# Shaping a nanobody interface against a deazaflavin-dependent oxidoreductase

The target is a deazaflavin-dependent oxidoreductase of the nitroreductase family, from Micrococcales.

Target sequence: MTETDDEVVAAFRAGRTPPGMHADRLLLLTTTGRRSGDRHTSPLMRLPLPDADHVVASANASPRHPQWFRNLQVDPLVHVEVLGEEYDAVAQVLTHDEHDSAWDWILQFAPFFAEHQAGVDRTIPVVRLDRARPGEPAQGAR

Starting nanobody: QVQLQESGGGLVQPGGSLRLSCAASGTISLGLIVGWYRQAPGKERELVASIDLYGNTFYAESVEGRFTISRDNVKNTLYLQMNSLKPEDTAMYYCRDEFSGSWGQGTQVTVSS

The predicted pose of the binder on its target:
């Protein structure tokens, strides 16, 4: 977590995403801290697969899972902001064939993830962001 | 498209150090994930190191412990501190903004006794 993260989030929310951050490829993911209960917003690469937005828990090939991923494993109710919309979602960590299919798509979009996966012993998770059903209240708004 | 320019390459002796820089030109910001690649003659271009907006770093096994990647988002500049250089580090070094897919033009690093 850095001041730069806060600046990117603020700029995106104000409609002033910096040019190098390509607003159409940016996704803000808000998770609930597994220890604190605090909300944490992370700017991530948006992977807009046909069925839903996805994010990749590489943390730039860190040997450990990123904090936002660990948060959503405990509380999968997340908030998503992308260019032109925001929505509540249930985070689904993909497994088996779903993971492999999404990974193949992701490697065409962002081939550097292949190098990330080769560099770590853990399987880098792919998370699908399933939109909350229409009419449901935002999860975690209790 | 991000316009990227590398600098800081040169000739050094084994065991020496160099610091490479990669500046994003104009009003263009570096993206969420940026990195350094290298290509030695007759070899494929390989990822050397990368860094994301959070400061998480990746290093190829061959350079881990000797190279340090960093980014300065105020200056829109990516750095690679290269210590304990070896002849096998000789290559053309390129920066890449993985978020945009843009490449720099390259800077030559030559490690020779």

In the starting design, CDR1 sets L32 against target M21, L26 and L44, and I33 against target F112. CDR2 gathers around target N60 and extends Y54 toward target D5 and P43. From CDR3, F99 rests on target M21, H22, R25, L26 and M45.

All structures here are models, and each verdict on binding is a prediction computed from the modelled interface, not a measurement. Residues are numbered sequentially along each chain, not by an antibody scheme. Every mutation is in the nanobody, and each mutant is compared with its parent, the best design so far.

## 1. L32E

With L32E, the modelled interface deteriorates. The leucine lies against target M21, L26 and L44, whereas the mutant has no reliable pose. Burying a carboxylate among these nonpolar side chains is probably costly.

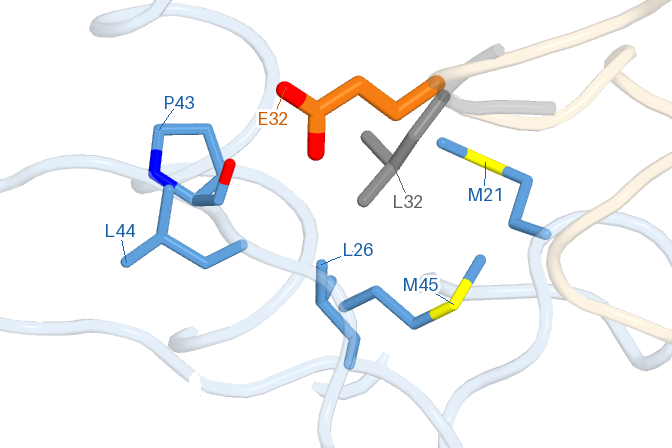
L32E near target M21, L26 and L44, with the old side chain gray, the new one orange and target residues blue. In every panel, a dashed line is a polar contact in that particular model; the text follows the consensus of the predictions, so the two can differ.

## 2. S29T + F99Q + S100D

The calculation disfavors S29T + F99Q + S100D. In the parent, S29 grazes target P18 and G20, S100 meets target H22, and F99 covers the patch around target M21 and M45. Losing that ring may matter, but the mutant cannot be placed with confidence and the three effects are inseparable.

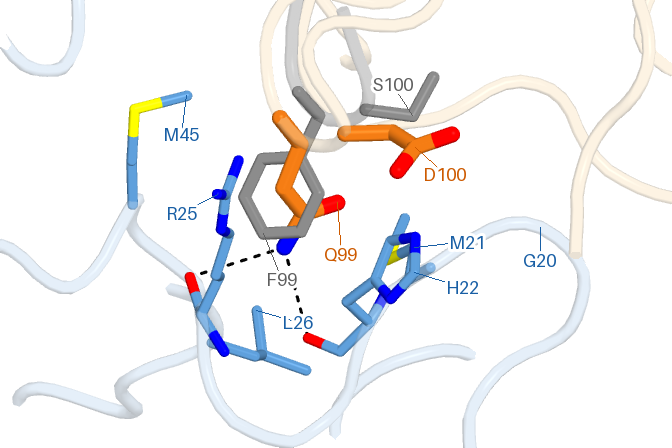
F99Q and S100D near target M21, H22, R25 and M45.

## 3. N56R

N56R is disfavored by the calculation. The asparagine in CDR2 touches target A59 and makes a backbone hydrogen bond with target N60. Arginine is longer and charged, but with no dependable pose, the contacts cannot explain the setback.

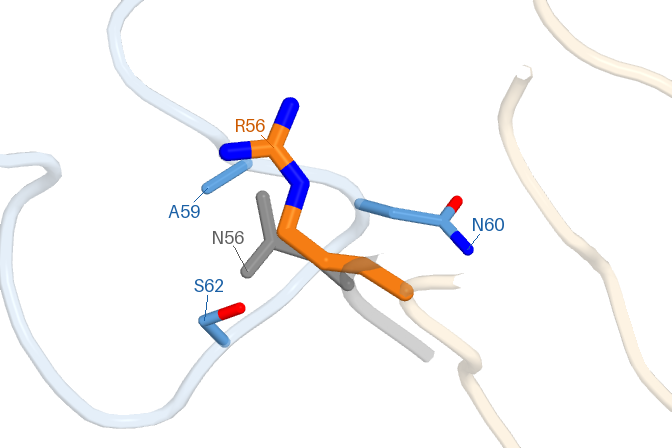
N56R beside target A59, N60 and S62.

## 4. I28Y + D52W + Y54R

The modelled interface deteriorates sharply with I28Y + D52W + Y54R. I28 only brushes target P19 and G20, D52 sits against target N60, and Y54 hydrogen-bonds to the backbone of target P43. Tryptophan might crowd N60, though the uncertain pose singles out no mutation.

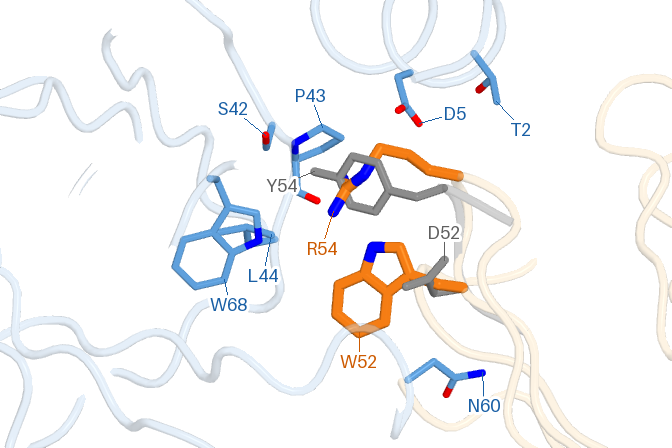
Y54R and D52W, laid onto the parent's pose, near target D5, P43 and N60.

## 5. S29F

S29F makes the modelled interface deteriorate. The serine in CDR1 scarcely reaches target P18 and G20, and the mutant has no trustworthy placement. A large ring may fit poorly at this edge, but the parent's faint contacts say little.

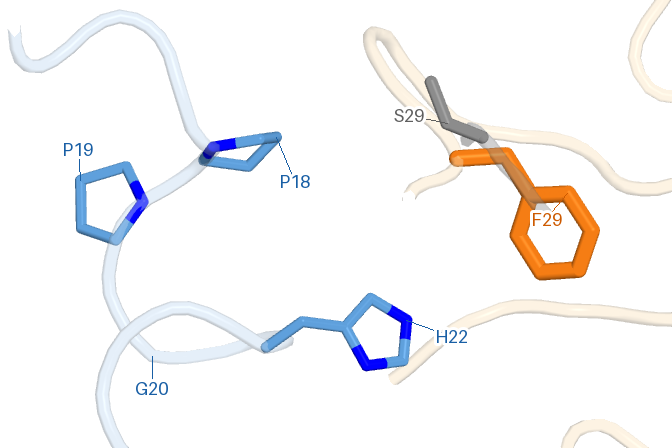
S29F near target P18, P19 and G20.

## 6. Y54R + S100L

Y54R + S100L improves the modelled interface. Position 54 gives up target S42 and P43, instead touching target M1 and forming a salt bridge with target D5. Position 100 moves from target H22 to G20 and M21.

Elsewhere, nanobody F58 gains target E115 and H116, L32 trades target L44 for V8, and L53 loses target V8. The charge pairing is a plausible benefit, though neither mutation is tested alone. Both carry into the new parent.

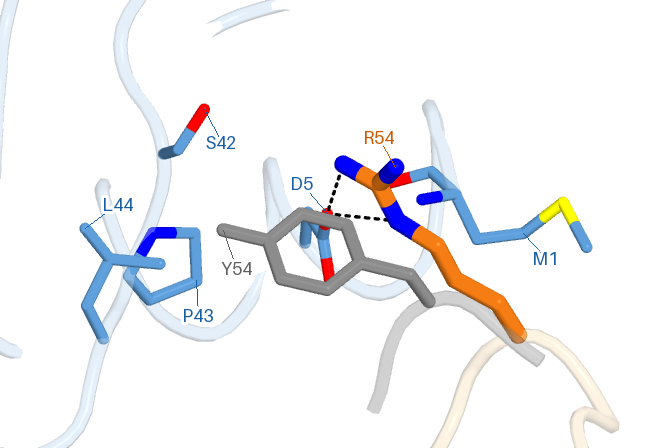
Y54R near target M1, D5 and P43.

## 7. I33L

The calculation strongly favors I33L. In the current parent, this CDR1 isoleucine makes only glancing contact with target N60, while leucine packs against both target N60 and F112. The two side chains are isomers, so the gain probably comes from shape: branching farther from the backbone seems to fill this space better. L33 is kept.

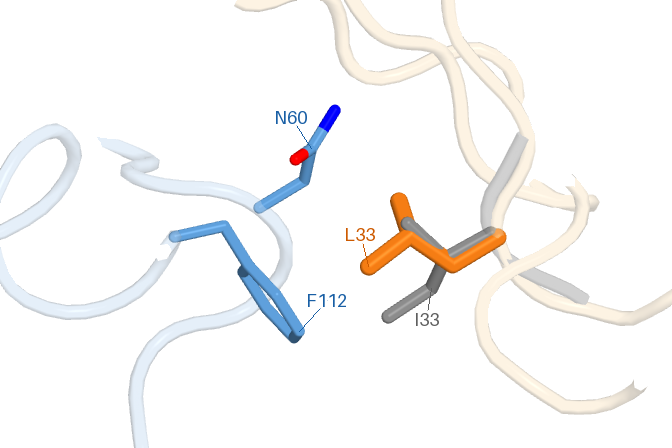
I33L beside target N60 and F112.

## 8. S29P + N56R + L100S

With S29P + N56R + L100S, the modelled interface improves. Proline meets target P18, where serine had no lasting contact. R56 keeps the backbone hydrogen bond with target N60 and adds packing on target A59. The restored S100 hydrogen-bonds to target H22, replacing leucine's now marginal contacts.

Nanobody D97 and F99 also engage target H22, and L32 shifts from target V8 to M21. Nanobody R96 no longer sits near the like-charged target R25, although E98 loses its backbone hydrogen bond there. N56R alone was disfavored in the starting design, so either its effect depends on context or its companions outweigh it. All three mutations carry forward.

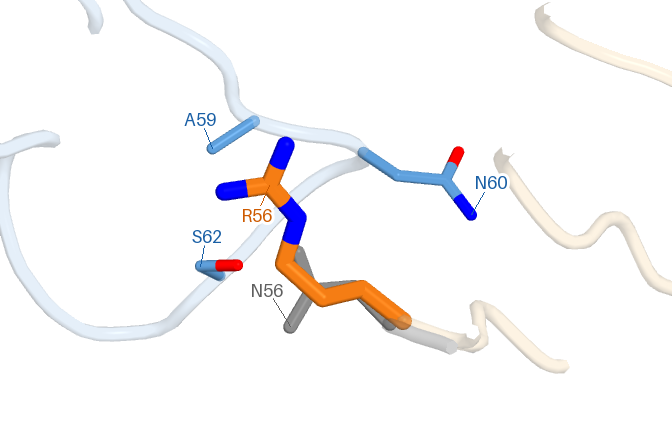
N56R beside target A59, N60 and S62.

## 9. L32Q

L32Q is disfavored by the calculation. Leucine now lies on target M21 and P43. Glutamine touches target M21 and L26 and hydrogen-bonds to the M21 backbone, but loses P43. As with glutamate, a polar group seems a poor exchange for nonpolar packing, even when it finds a partner.

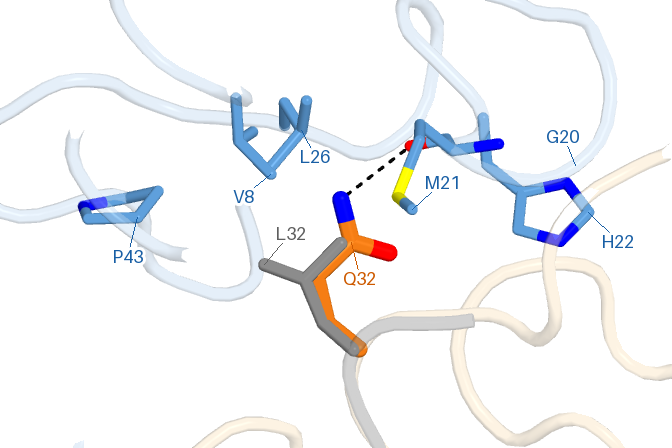
L32Q near target M21, L26 and P43.

## 10. D97H + E98Y + F99V

D97H + E98Y + F99V causes a steep deterioration of the modelled interface. In the parent's CDR3, D97 hydrogen-bonds to target H22, E98 leans on target F112, and F99 spans target H22, R25, L44 and M45. No convincing pose emerges, perhaps because so much of the loop changes at once.

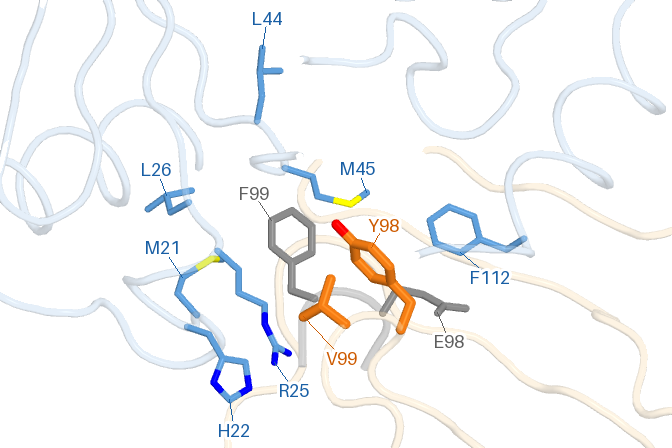
F99V and E98Y near target R25, M45 and F112.

## 11. L32F + R54L + F99Y

The calculation heavily disfavors L32F + R54L + F99Y, and the pose is unresolved. Position 32 grows beside target M21 and P43, position 54 loses its charge beside target T2 and D5, and position 99 gains a hydroxyl near target L44 and M45. Any of these could contribute.

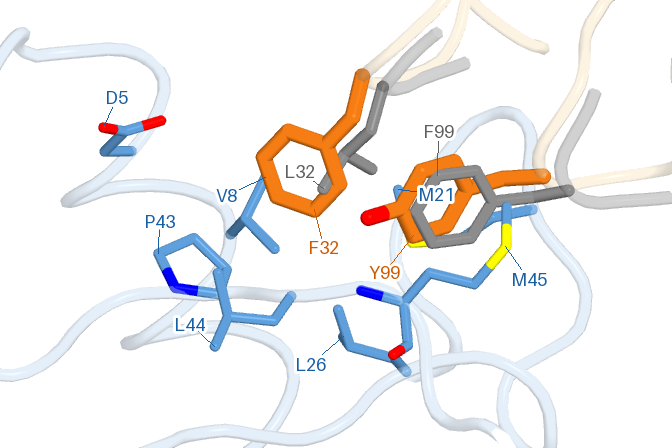
F99Y and L32F near target M21, P43, L44 and M45.

## 12. L53S + T57V + F58W

Under L53S + T57V + F58W, the modelled interface deteriorates. S53 still touches target T4 and adds a hydrogen bond to target D5. V57, like threonine, only skims target N60, and W58 meets the same target A61, E115 and H116 as phenylalanine.

Nanobody V2, I28 and L32 gain contacts, but P29 loses target P18, R54 loses target D5, and D97 loses its bond to target H22. These indirect losses may outweigh the gains.

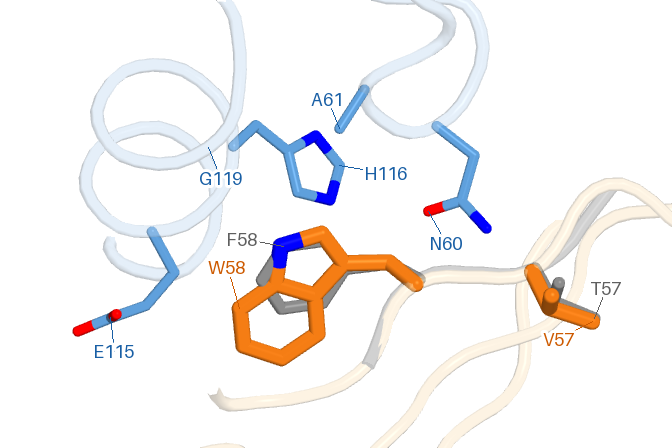
F58W and T57V near target N60, A61, E115 and H116.

## 13. G31N + L33Y + R56F

G31N + L33Y + R56F is strongly disfavored by the calculation. G31 lies just within reach of target G20, L33 fits against target N60 and F112, and R56 rests on target A59. Tyrosine may overfill a site sensitive even to the branching of leucine, but without a credible pose this is conjecture.

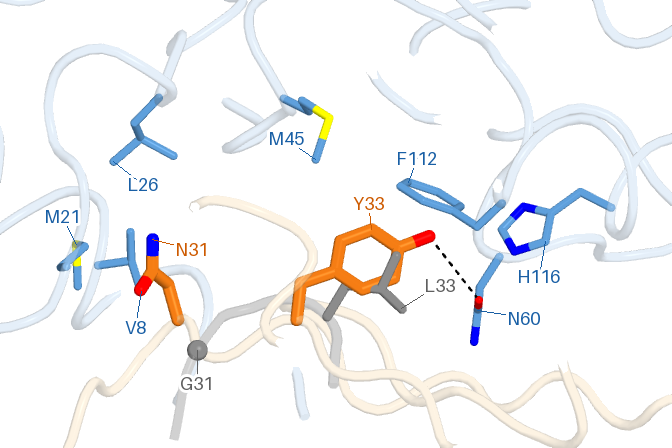
L33Y and G31N near target M21, N60 and F112.

## 14. R56N + F99V + S100E

The modelled interface deteriorates with R56N + F99V + S100E. N56 keeps the backbone bond with target N60 and exchanges target A59 for a hydrogen bond to S62. V99 holds target R25 and M45 but loses H22 and L44. E100 still touches target H22, but its hydrogen bond is now a backbone one with target R25.

Nanobody P29 slides from target P18 to P19, L32 gains target L44, R54 loses target D5, and D97 releases target H22. The looser hold on H22 is one possible cause.

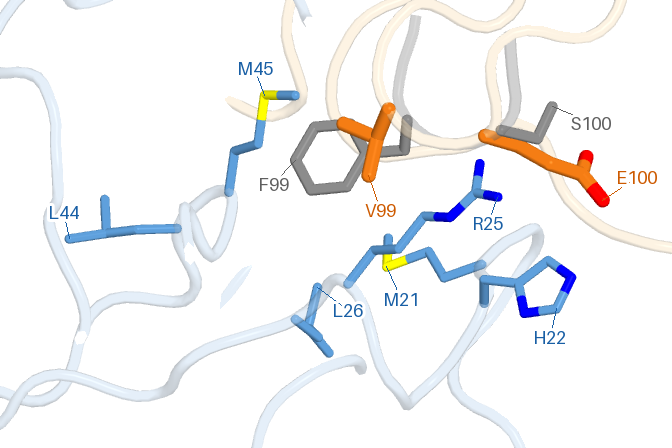
F99V and S100E near target H22, R25, L44 and M45.

## 15. L32Y + D52E + S100H

For L32Y + D52E + S100H, the modelled interface deteriorates markedly. Each mutation enlarges a side chain already in contact: L32 with target M21 and P43, D52 with target N60, and S100 with target H22. Crowding is plausible, but no firm pose is available to show it.

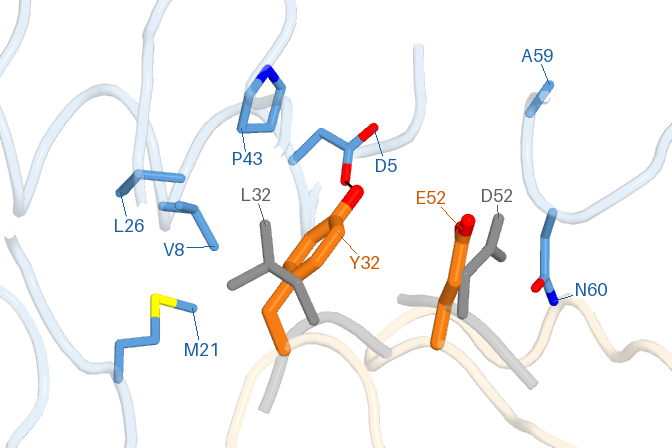
L32Y and D52E near target M21, P43 and N60.

## 16. L32F + R54F + F99L

The calculation disfavors L32F + R54F + F99L by a wide margin. The mutations add bulk beside target M21, remove the positive charge beside target D5, and take the ring away from target L44 and M45. The placement is again uncertain, so hydrophobicity alone does not appear to be enough.

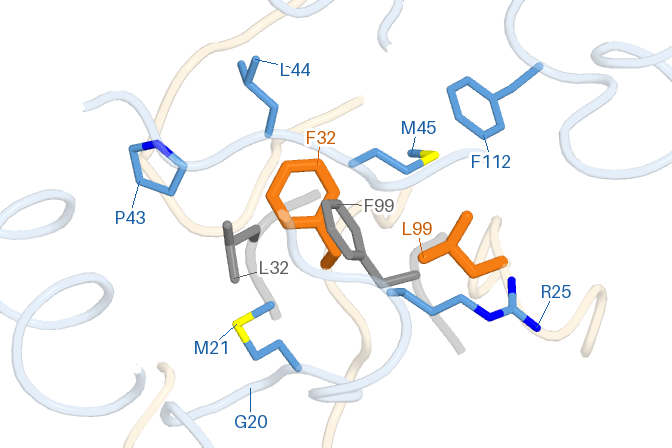
F99L and L32F near target M21, P43, L44 and M45.

## What the predictions favor

The best design is mutant 8, which differs from the start by S29P + I33L + Y54R + N56R. Its pose is confidently modelled, and the calculation favors it greatly over the starting design.

Final nanobody: QVQLQESGGGLVQPGGSLRLSCAASGTIPLGLLVGWYRQAPGKERELVASIDLRGRTFYAESVEGRFTISRDNVKNTLYLQMNSLKPEDTAMYYCRDEFSGSWGQGTQVTVSS

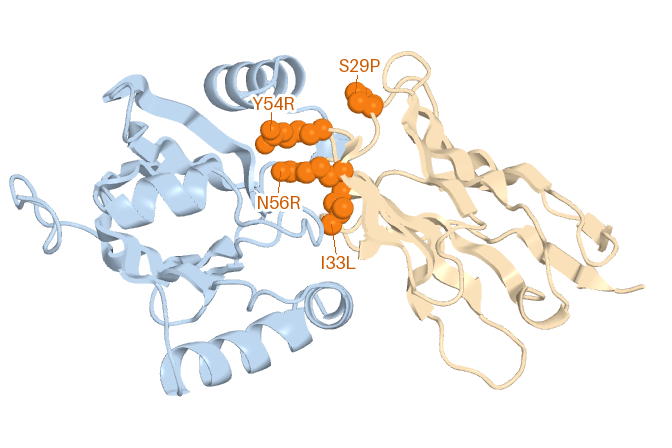
The final complex, with the target pale blue, the nanobody pale orange and side chains that differ from the start as orange spheres.

The clearest predicted preferences, each isolated by single mutations, lie in CDR1: leucine at 33 against target N60 and F112, and nonpolar leucine at 32 against target M21 and P43. Proline at 29, beside target P18, is favored only as part of a combination.

In CDR2, the favored design surrounds target N60 with S50, D52 and R56, and lays F58 on target A61, E115 and H116. Arginine at 54 suits the acidic target D5, although the final model shows packing there rather than a salt bridge. In CDR3, it keeps phenylalanine at 99 across target R25, L44 and M45, with the small polar D97 and S100 hydrogen-bonding to target H22.

The predictions argue against glutamate or glutamine at 32 and phenylalanine at 29. More tentatively, because these changes only came in groups, they discourage aromatics at 32 or 33, larger residues at 52, hydrophobic replacements for R54, and any tested substitute for F99.